# Edits to a minibinder against a DUF1330 domain-containing protein

The target is a DUF1330 domain-containing protein from Alphaproteobacteria.

Target sequence: MRTKYLMALSLLSGIAIGGFAFQGLHAQTKLKAYSIGEIEPIAGATVSPAYIEAARRALAEAGGRSMGTLKGRVFHAEGGPAPISVAMTEWDSADAAIAFFQSKVWKDLAPEGAKTAKTIRRYIVEVEK

Starting binder sequence: NHNLSPKEMQEIEDKMADEMAAMHKILKEELAKGDLSDEERKEAEEMLKIVQKGLKDYVLNLV

This is the structural model for those sequences.
């Protein structure tokens, strides 16, 4: 019988991380820079685990620290429509964030990323230390 | 109960993504073999959909 199939079933019980995403977002009061990607998921699209690994590695090597917002909880408050999802990443400086998003490694990843989601716009917000 | 730091929460999310990626691989391989019963195949297909949604949610907030 399929030991790996049974292992797969047991792994699903571990997908409860969502409850932790909201506890520590504001733990640090001195922030340097944040990149904010406004993202629209492509309905029905699948995502490659290989892409996820490559994007995560590229981000970490560049010094970006994903803030993680499970389920893209974005609340509209006023003005034009809010994006469906936001990717928020912390950086030691605005220059580091800019360099990453203009880098060859990031541009090489873009075609595969575009199969899963469209980045509507991305910008970097600088904050006092 | 503990309040996790943003770093600790990110480590947990990364581990979960790794586990979902491993499950994705196992499910794809089992489905490709074609020796699952009809009931087992439907369960595997449903699990694959759940795993894909989890991986998609993870990547949307990654960068």
């Amino acid at each position: 019988m399929r030991t790996k199939y049974l292992m797969a079933l047991s792994l699903l019980s571990g997908i409860a991380i969502g409850g932790f995403a909201f506890q520590g977002l504001h733990a640090q009061t001195k922030l340097k820079a944040y990149s904010i990607g406004e993202i629209e998921p492509i309905a029905g699209a699948t995502v490659s685990p290989a892409y996820i690994e490559a994007a995560r590695r590229a981000l970490a090597e560049a010094g970006g620290r994903s803030m993680g917002t499970l389920k893209g909880r974005v609340f509209h408050a006023e003005g034009g429509p809010a994006p469906i999802s936001v990717a928020m990443t912390e950086w030691d400086s605005a220059d580091a964030a800019i360099a990453f998003f203009q880098s060859k490694v990031w541009k090489d990843l873009a075609p595969e990323g575009a199969k899963t989601a469209k980045t509507i716009r991305r910008y970097i917000v600088e904050v006092e230390k | 109960n503990h309040n996790l730091s943003p770093k600790e929460m990110q480590e947990i999310e990364d581990k979960m993504a790794d586990e979902m990626a491993a499950m994705h691989k196992i499910l794809k391989e089992e489905l490709a073999k074609g020796d699952l019963s009809d009931e087992e195949r439907k369960e595997a297909e449903e699990m694959l959909k759940i795993v894909q949604k989890g991986l998609k949610d993870y990547v949307l907030n990654l960068v």

All structures and binding outcomes described here are computed, not measured.

## M16→E

Binder M16, in helix 1, rests against target I15. The model suggests that M16→E leaves affinity higher than before, and this candidate becomes the working design. E16 has no lasting partner, the pose shifts, and binder M20 and M23 lose contacts with target L11, L12 and I15. A charge probably discourages docking on that hydrophobic stretch, favoring another arrangement.

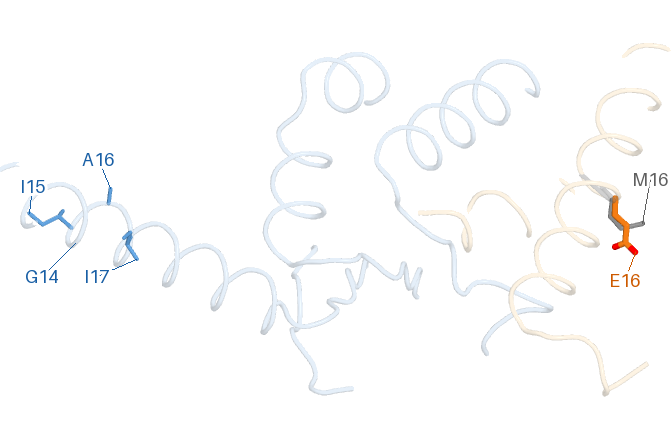
M16→E near target I15 and A16, with the old side chain gray, the new one orange and target residues blue. These views use one predicted model apiece and draw its polar contacts as dashes; the discussion ignores those that don't recur across predictions.

## E13→D, D18→F, A21→E and L60→F

Binder E13 contacts target T69 and L70, D18 forms a salt bridge with target R56, A21 grazes target P49, and L60 meets target P41. Following these edits, the predicted complex is far less stable. No reliable pose emerges. Removing the salt bridge may contribute, but no edit can be singled out.

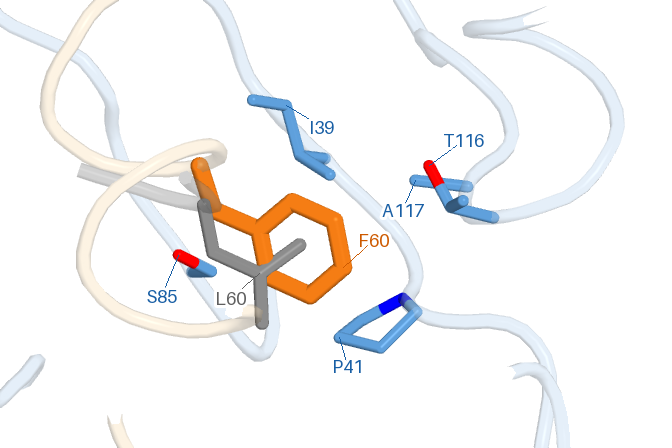
L60→F near target I39, P41 and T116.

## E30→D and L55→F

Binder E30 makes no consistent contact, while L55, in helix 2, leans on target I52. Predicted binding for this pair is greatly weakened relative to the working design. The binder cannot be placed with confidence, so contacts do not explain the loss.

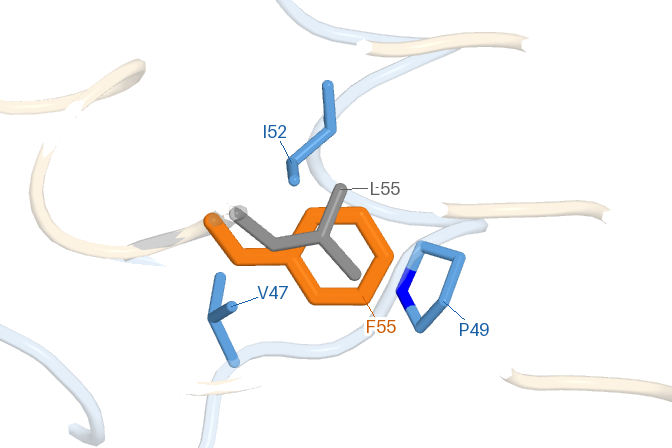
L55→F laid onto the working design's pose, near target V47, P49 and I52.

## V63→L

The binder's terminal V63 sits against target L59, F101 and W106. V63→L is a probable impairment to modelled binding. Leucine keeps target W106, exchanges the others for Y51 and A55, and makes a backbone hydrogen bond to target R122. Binder Q52 and L62 lose hydrogen bonds, suggesting that the larger side chain fits only by displacing the helix.

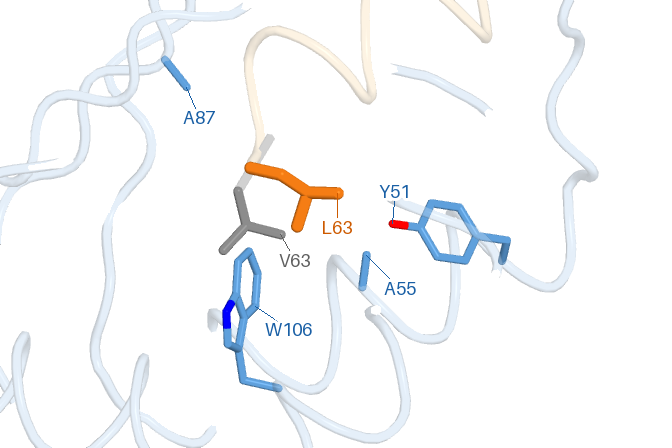
V63→L, with the old binder laid onto the new pose, near target Y51, A55 and W106.

## K56→T

Binder K56 hydrogen-bonds to the backbone of target I42 and A45 and touches target T116. Per the model, K56→T probably impairs recognition severely. No dependable pose results; a short, branched threonine may be unable to span the gap to the target loop.

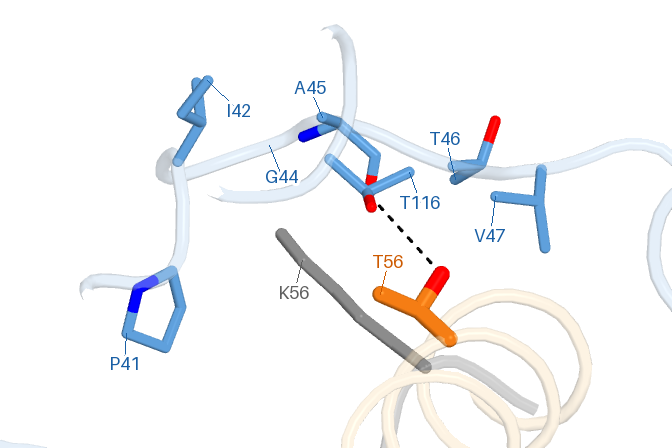
K56→T near target I42, A45 and T116.

## P6→S, E13→N, Q52→W and V63→E

Binder P6 brushes target T69, E13 contacts target T69 and L70, Q52 engages target T46 and V47, and V63 lies among target L59, F101 and W106. The model suggests that these edits leave affinity far lower. The pose is unresolved. A charge in the hydrophobic site of V63 is a plausible cause, though it is not tested alone.

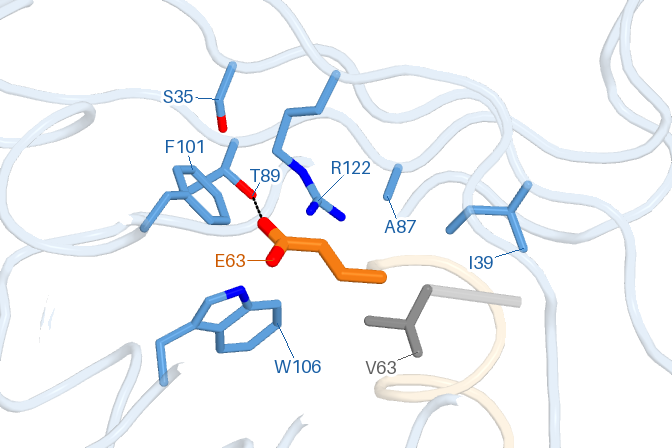
V63→E near target F101, W106 and R122.

## Q10→N, L55→M, V59→N and L62→I

Binder Q10 contacts target S66 and T69. In helix 2, L55 meets target I52, V59 meets target V47, Y51 and I52, and L62 meets target A55, R56 and S66. After these edits, the computed complex is much less stable. It has no well-defined pose. Polar asparagine probably suits the surroundings of V59 poorly, but the other edits may also matter.

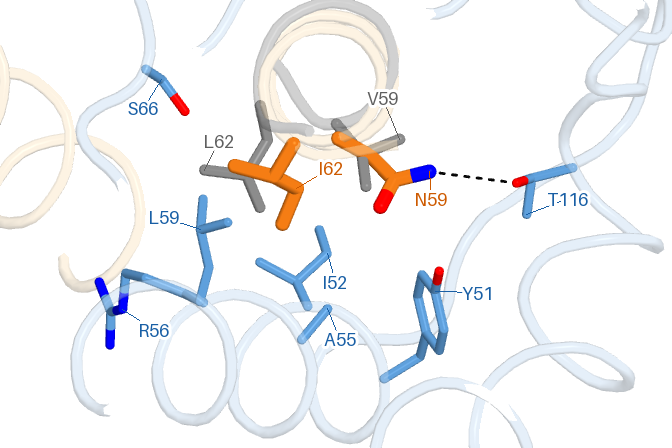
L62→I and V59→N near target Y51, I52, A55 and R56.

## M9→R, A17→F, L55→F and K56→M

Binder M9 touches target T69, A17 only just reaches target R56, L55 meets target I52, and K56 contacts target I42, A45 and T116. Predicted binding is improved relative to the working design, and all four edits are carried forward.

Binder R9 stays on target T69. F17 spreads over target P49, I52, E53 and R56, F55 covers target V47, P49 and I52, and M56 lies against target P41, V47 and T116. Broader nonpolar packing probably outweighs the lost lysine hydrogen bonds. L55→F, earlier part of an unfavorable pair, is tolerated in this combination.

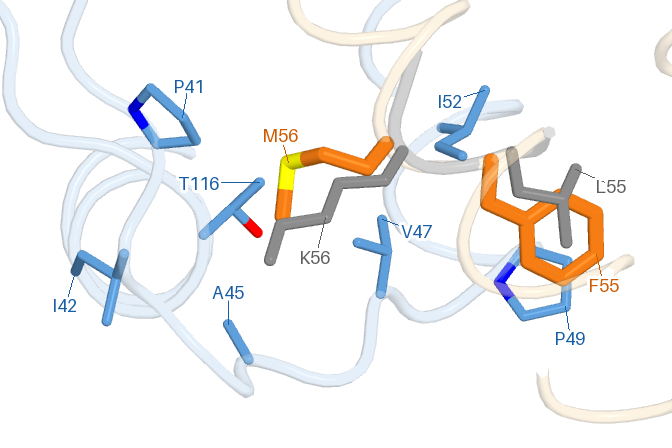
K56→M and L55→F near target P41, V47, P49 and I52.

## N61→L

Binder N61 touches target K71 and bonds through its backbone to target S66. N61→L is a probable major impairment to predicted binding. Leucine lies along target G68, T69 and L70, while binder L62 and V63 lose target L59, and V63 also loses target F101. The new packing may pull the terminus from its hydrophobic seat.

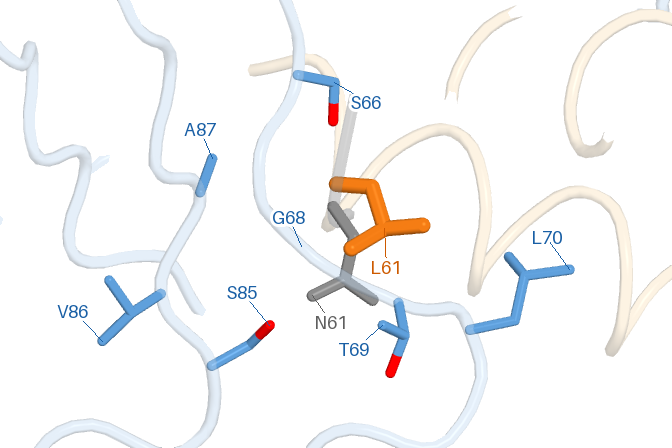
N61→L near target S66, G68, T69 and L70.

## F17→W and Q52→S

Binder F17 covers target P49, I52, E53 and R56, while Q52 touches target T46 and bonds to the backbone of target V47. Per the model, this pair probably impairs recognition. W17 keeps its partners and adds a hydrogen bond to target E53, but S52 loses contact and binder D18 loses its salt bridge to target R56. Either the bulkier ring or the shorter serine could be responsible.

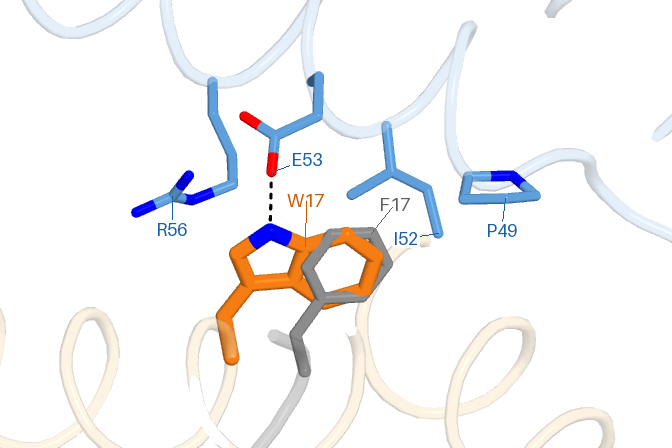
F17→W near target P49, I52, E53 and R56.

## S5→T and M23→R

Neither binder S5 nor M23 has a persistent target contact in the working design. The model suggests that these edits leave affinity higher, and both are kept. The new residues also lack steady partners. Elsewhere, binder R9, M56 and D57 gain contacts with target L70, A45 and K71, respectively, while N61 loses target K71. The effect appears indirect, and its cause is unclear.

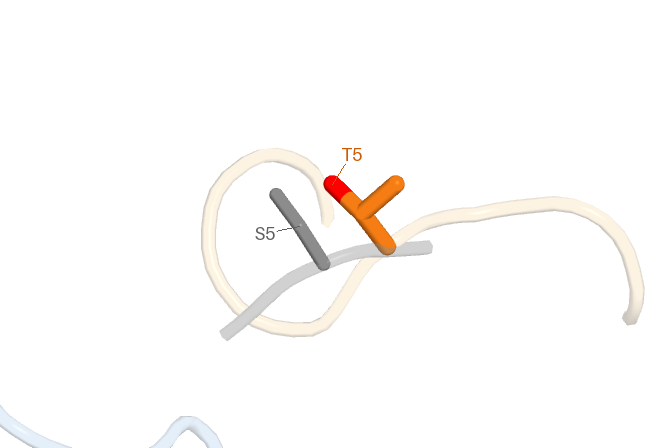
S5→T, with no target residue close enough to be drawn.

## V59→M

Binder V59 nestles against target V47, Y51 and I52. Following V59→M, the modelled complex is about equally stable, and the working design keeps valine. Methionine additionally reaches target A55, but losses elsewhere, including the hydrogen bond from binder Q52 to target V47, may offset that gain.

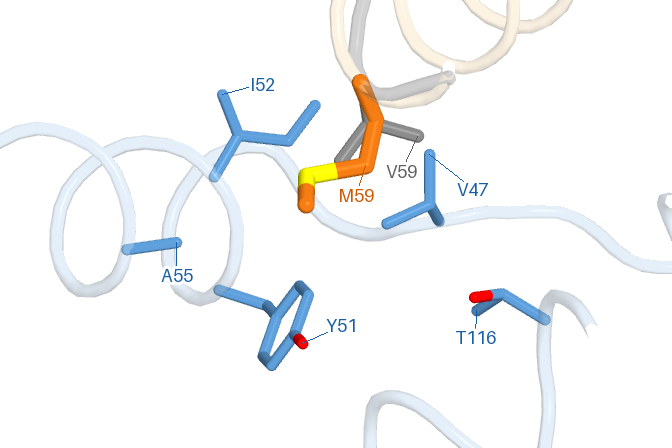
V59→M near target V47, Y51, I52 and A55.

## F17→A and N61→S

Binder F17 spans target P49, I52, E53 and R56, and N61 now hydrogen-bonds to target T69. Computed binding is greatly weakened relative to the working design. A17 merely grazes target R56, and S61 has a backbone bond to target S66 in place of the T69 bond. Losing the aromatic surface is a likely cost, although the serine edit may share responsibility.

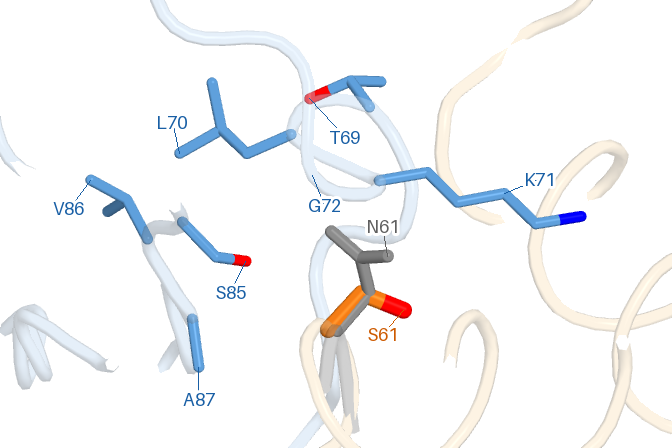
N61→S near target T69, L70 and K71.

## F17→Y

The ring of binder F17 lies across target P49, I52, E53 and R56. F17→Y is a probable improvement in predicted binding and enters the working design. Tyrosine gives up target P49, keeps the other partners and hydrogen-bonds to target E53. Its hydroxyl probably suits the charged edge of this patch, and the binder D18 salt bridge survives.

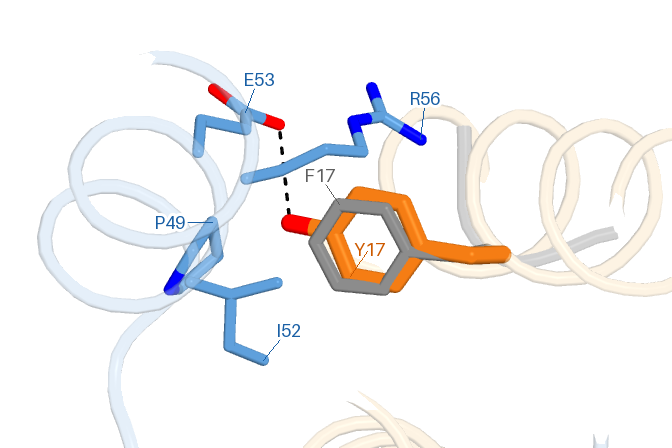
F17→Y near target P49, I52, E53 and R56.

## M56→S

Binder M56 lies against target A45, T46, V47 and T116. Per the model, M56→S probably impairs recognition sharply. Serine bonds to the backbone of target A45 but loses the packing, and binder D14 and Y17 lose interactions with target R56. As with threonine, the side chain seems too short.

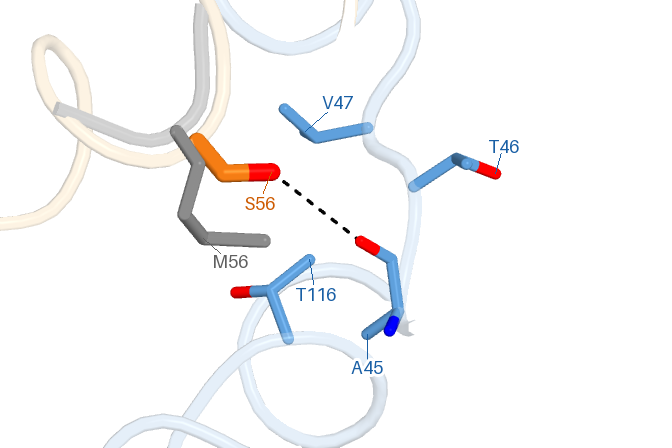
M56→S near target A45, T46, V47 and T116.

## Q52→S and L62→F

Binder Q52 touches target T46, while L62 fits against target A55, R56 and L59 and makes a backbone bond to target S66. The model suggests that this pair leaves affinity far lower. No trustworthy pose remains. Phenylalanine may crowd the leucine site, but Q52→S also appeared in an earlier weakened candidate.

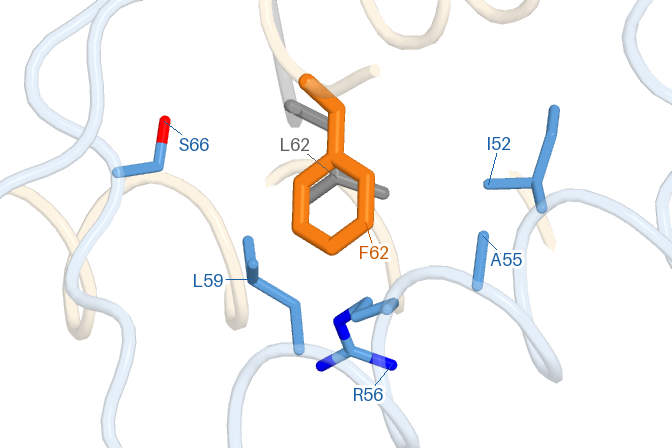
L62→F near target A55, R56, L59 and S66.

## M56→Q

Binder M56 bridges target T116 and the target loop from A45 to V47. Following M56→Q, the predicted complex is less stable. Glutamine keeps target V47 and bonds to the backbone of target I42, while binder D14 and Y17 again lose interactions with target R56. The loss is milder than with serine, suggesting that both length and nonpolar character help.

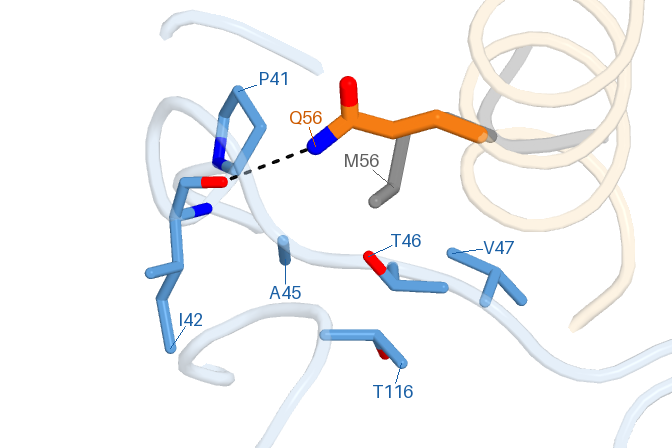
M56→Q near target I42, A45, V47 and T116.

## L60→W

Binder L60 rests on target P41. With L60→W, predicted binding is weakened relative to the working design. Tryptophan finds no partner beyond P41, and despite some gains elsewhere, binder V59 loses target V47. The added bulk may disturb the neighboring packing.

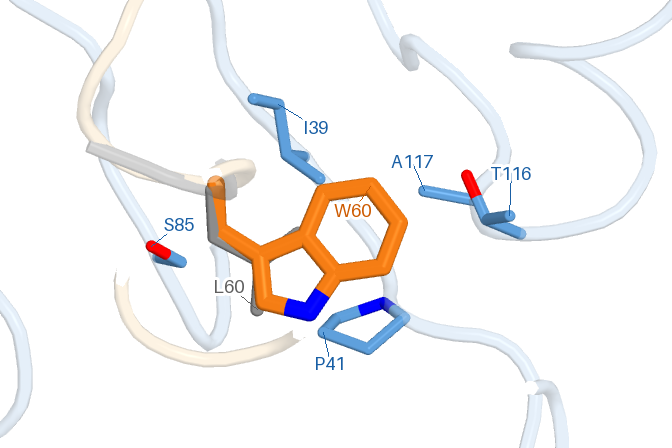
L60→W near target I39, P41 and T116.

## The resulting design and what the target favors

The best design carries S5→T, M9→R, M16→E, A17→Y, M23→R, L55→F and K56→M. Its predicted binding is far better than that of the starting binder, and its interface is modelled with confidence.

Final binder sequence: NHNLTPKERQEIEDKEYDEMAARHKILKEELAKGDLSDEERKEAEEMLKIVQKGFMDYVLNLV

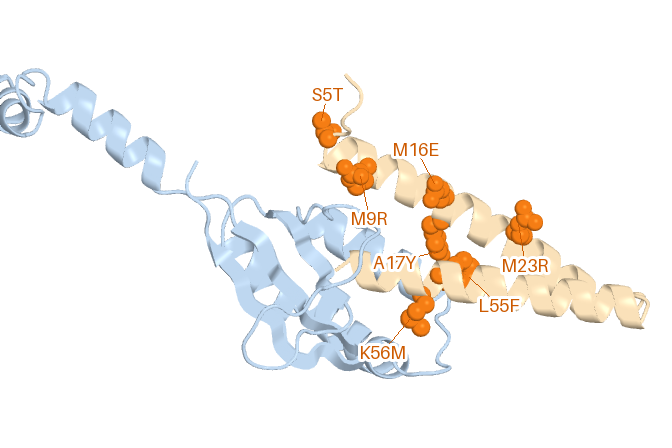
The final complex, with the target pale blue, the binder pale orange and side chains that differ from the start as orange spheres.

The predictions favor a largely hydrophobic face on binder helix 2. Position 56 does best with a long, nonpolar side chain reaching target A45 to V47 and T116. Binder F55, introduced only alongside other edits, covers target P49 and I52, and valine or methionine at 59 fits target V47, Y51 and I52. Near the terminus, the favored binder residues are L60 on target P41, polar N61 beside target T69, L62 on target A55, R56 and L59, and compact V63 against target L59, F101 and W106.

On helix 1, the predictions favor tyrosine at 17, combining ring packing with a hydrogen bond to target E53, and glutamate over methionine at 16. The best design also retains acidic D14 and D18 opposite target R56, and E13 opposite target K71.

The predictions disfavor serine, threonine or glutamine at binder position 56, tryptophan at 60, and leucine at 61 or 63. They also caution against a polar residue at 59, an aromatic ring at 62, a charge at 63 and replacement of Q52, although that evidence comes only from combined edits.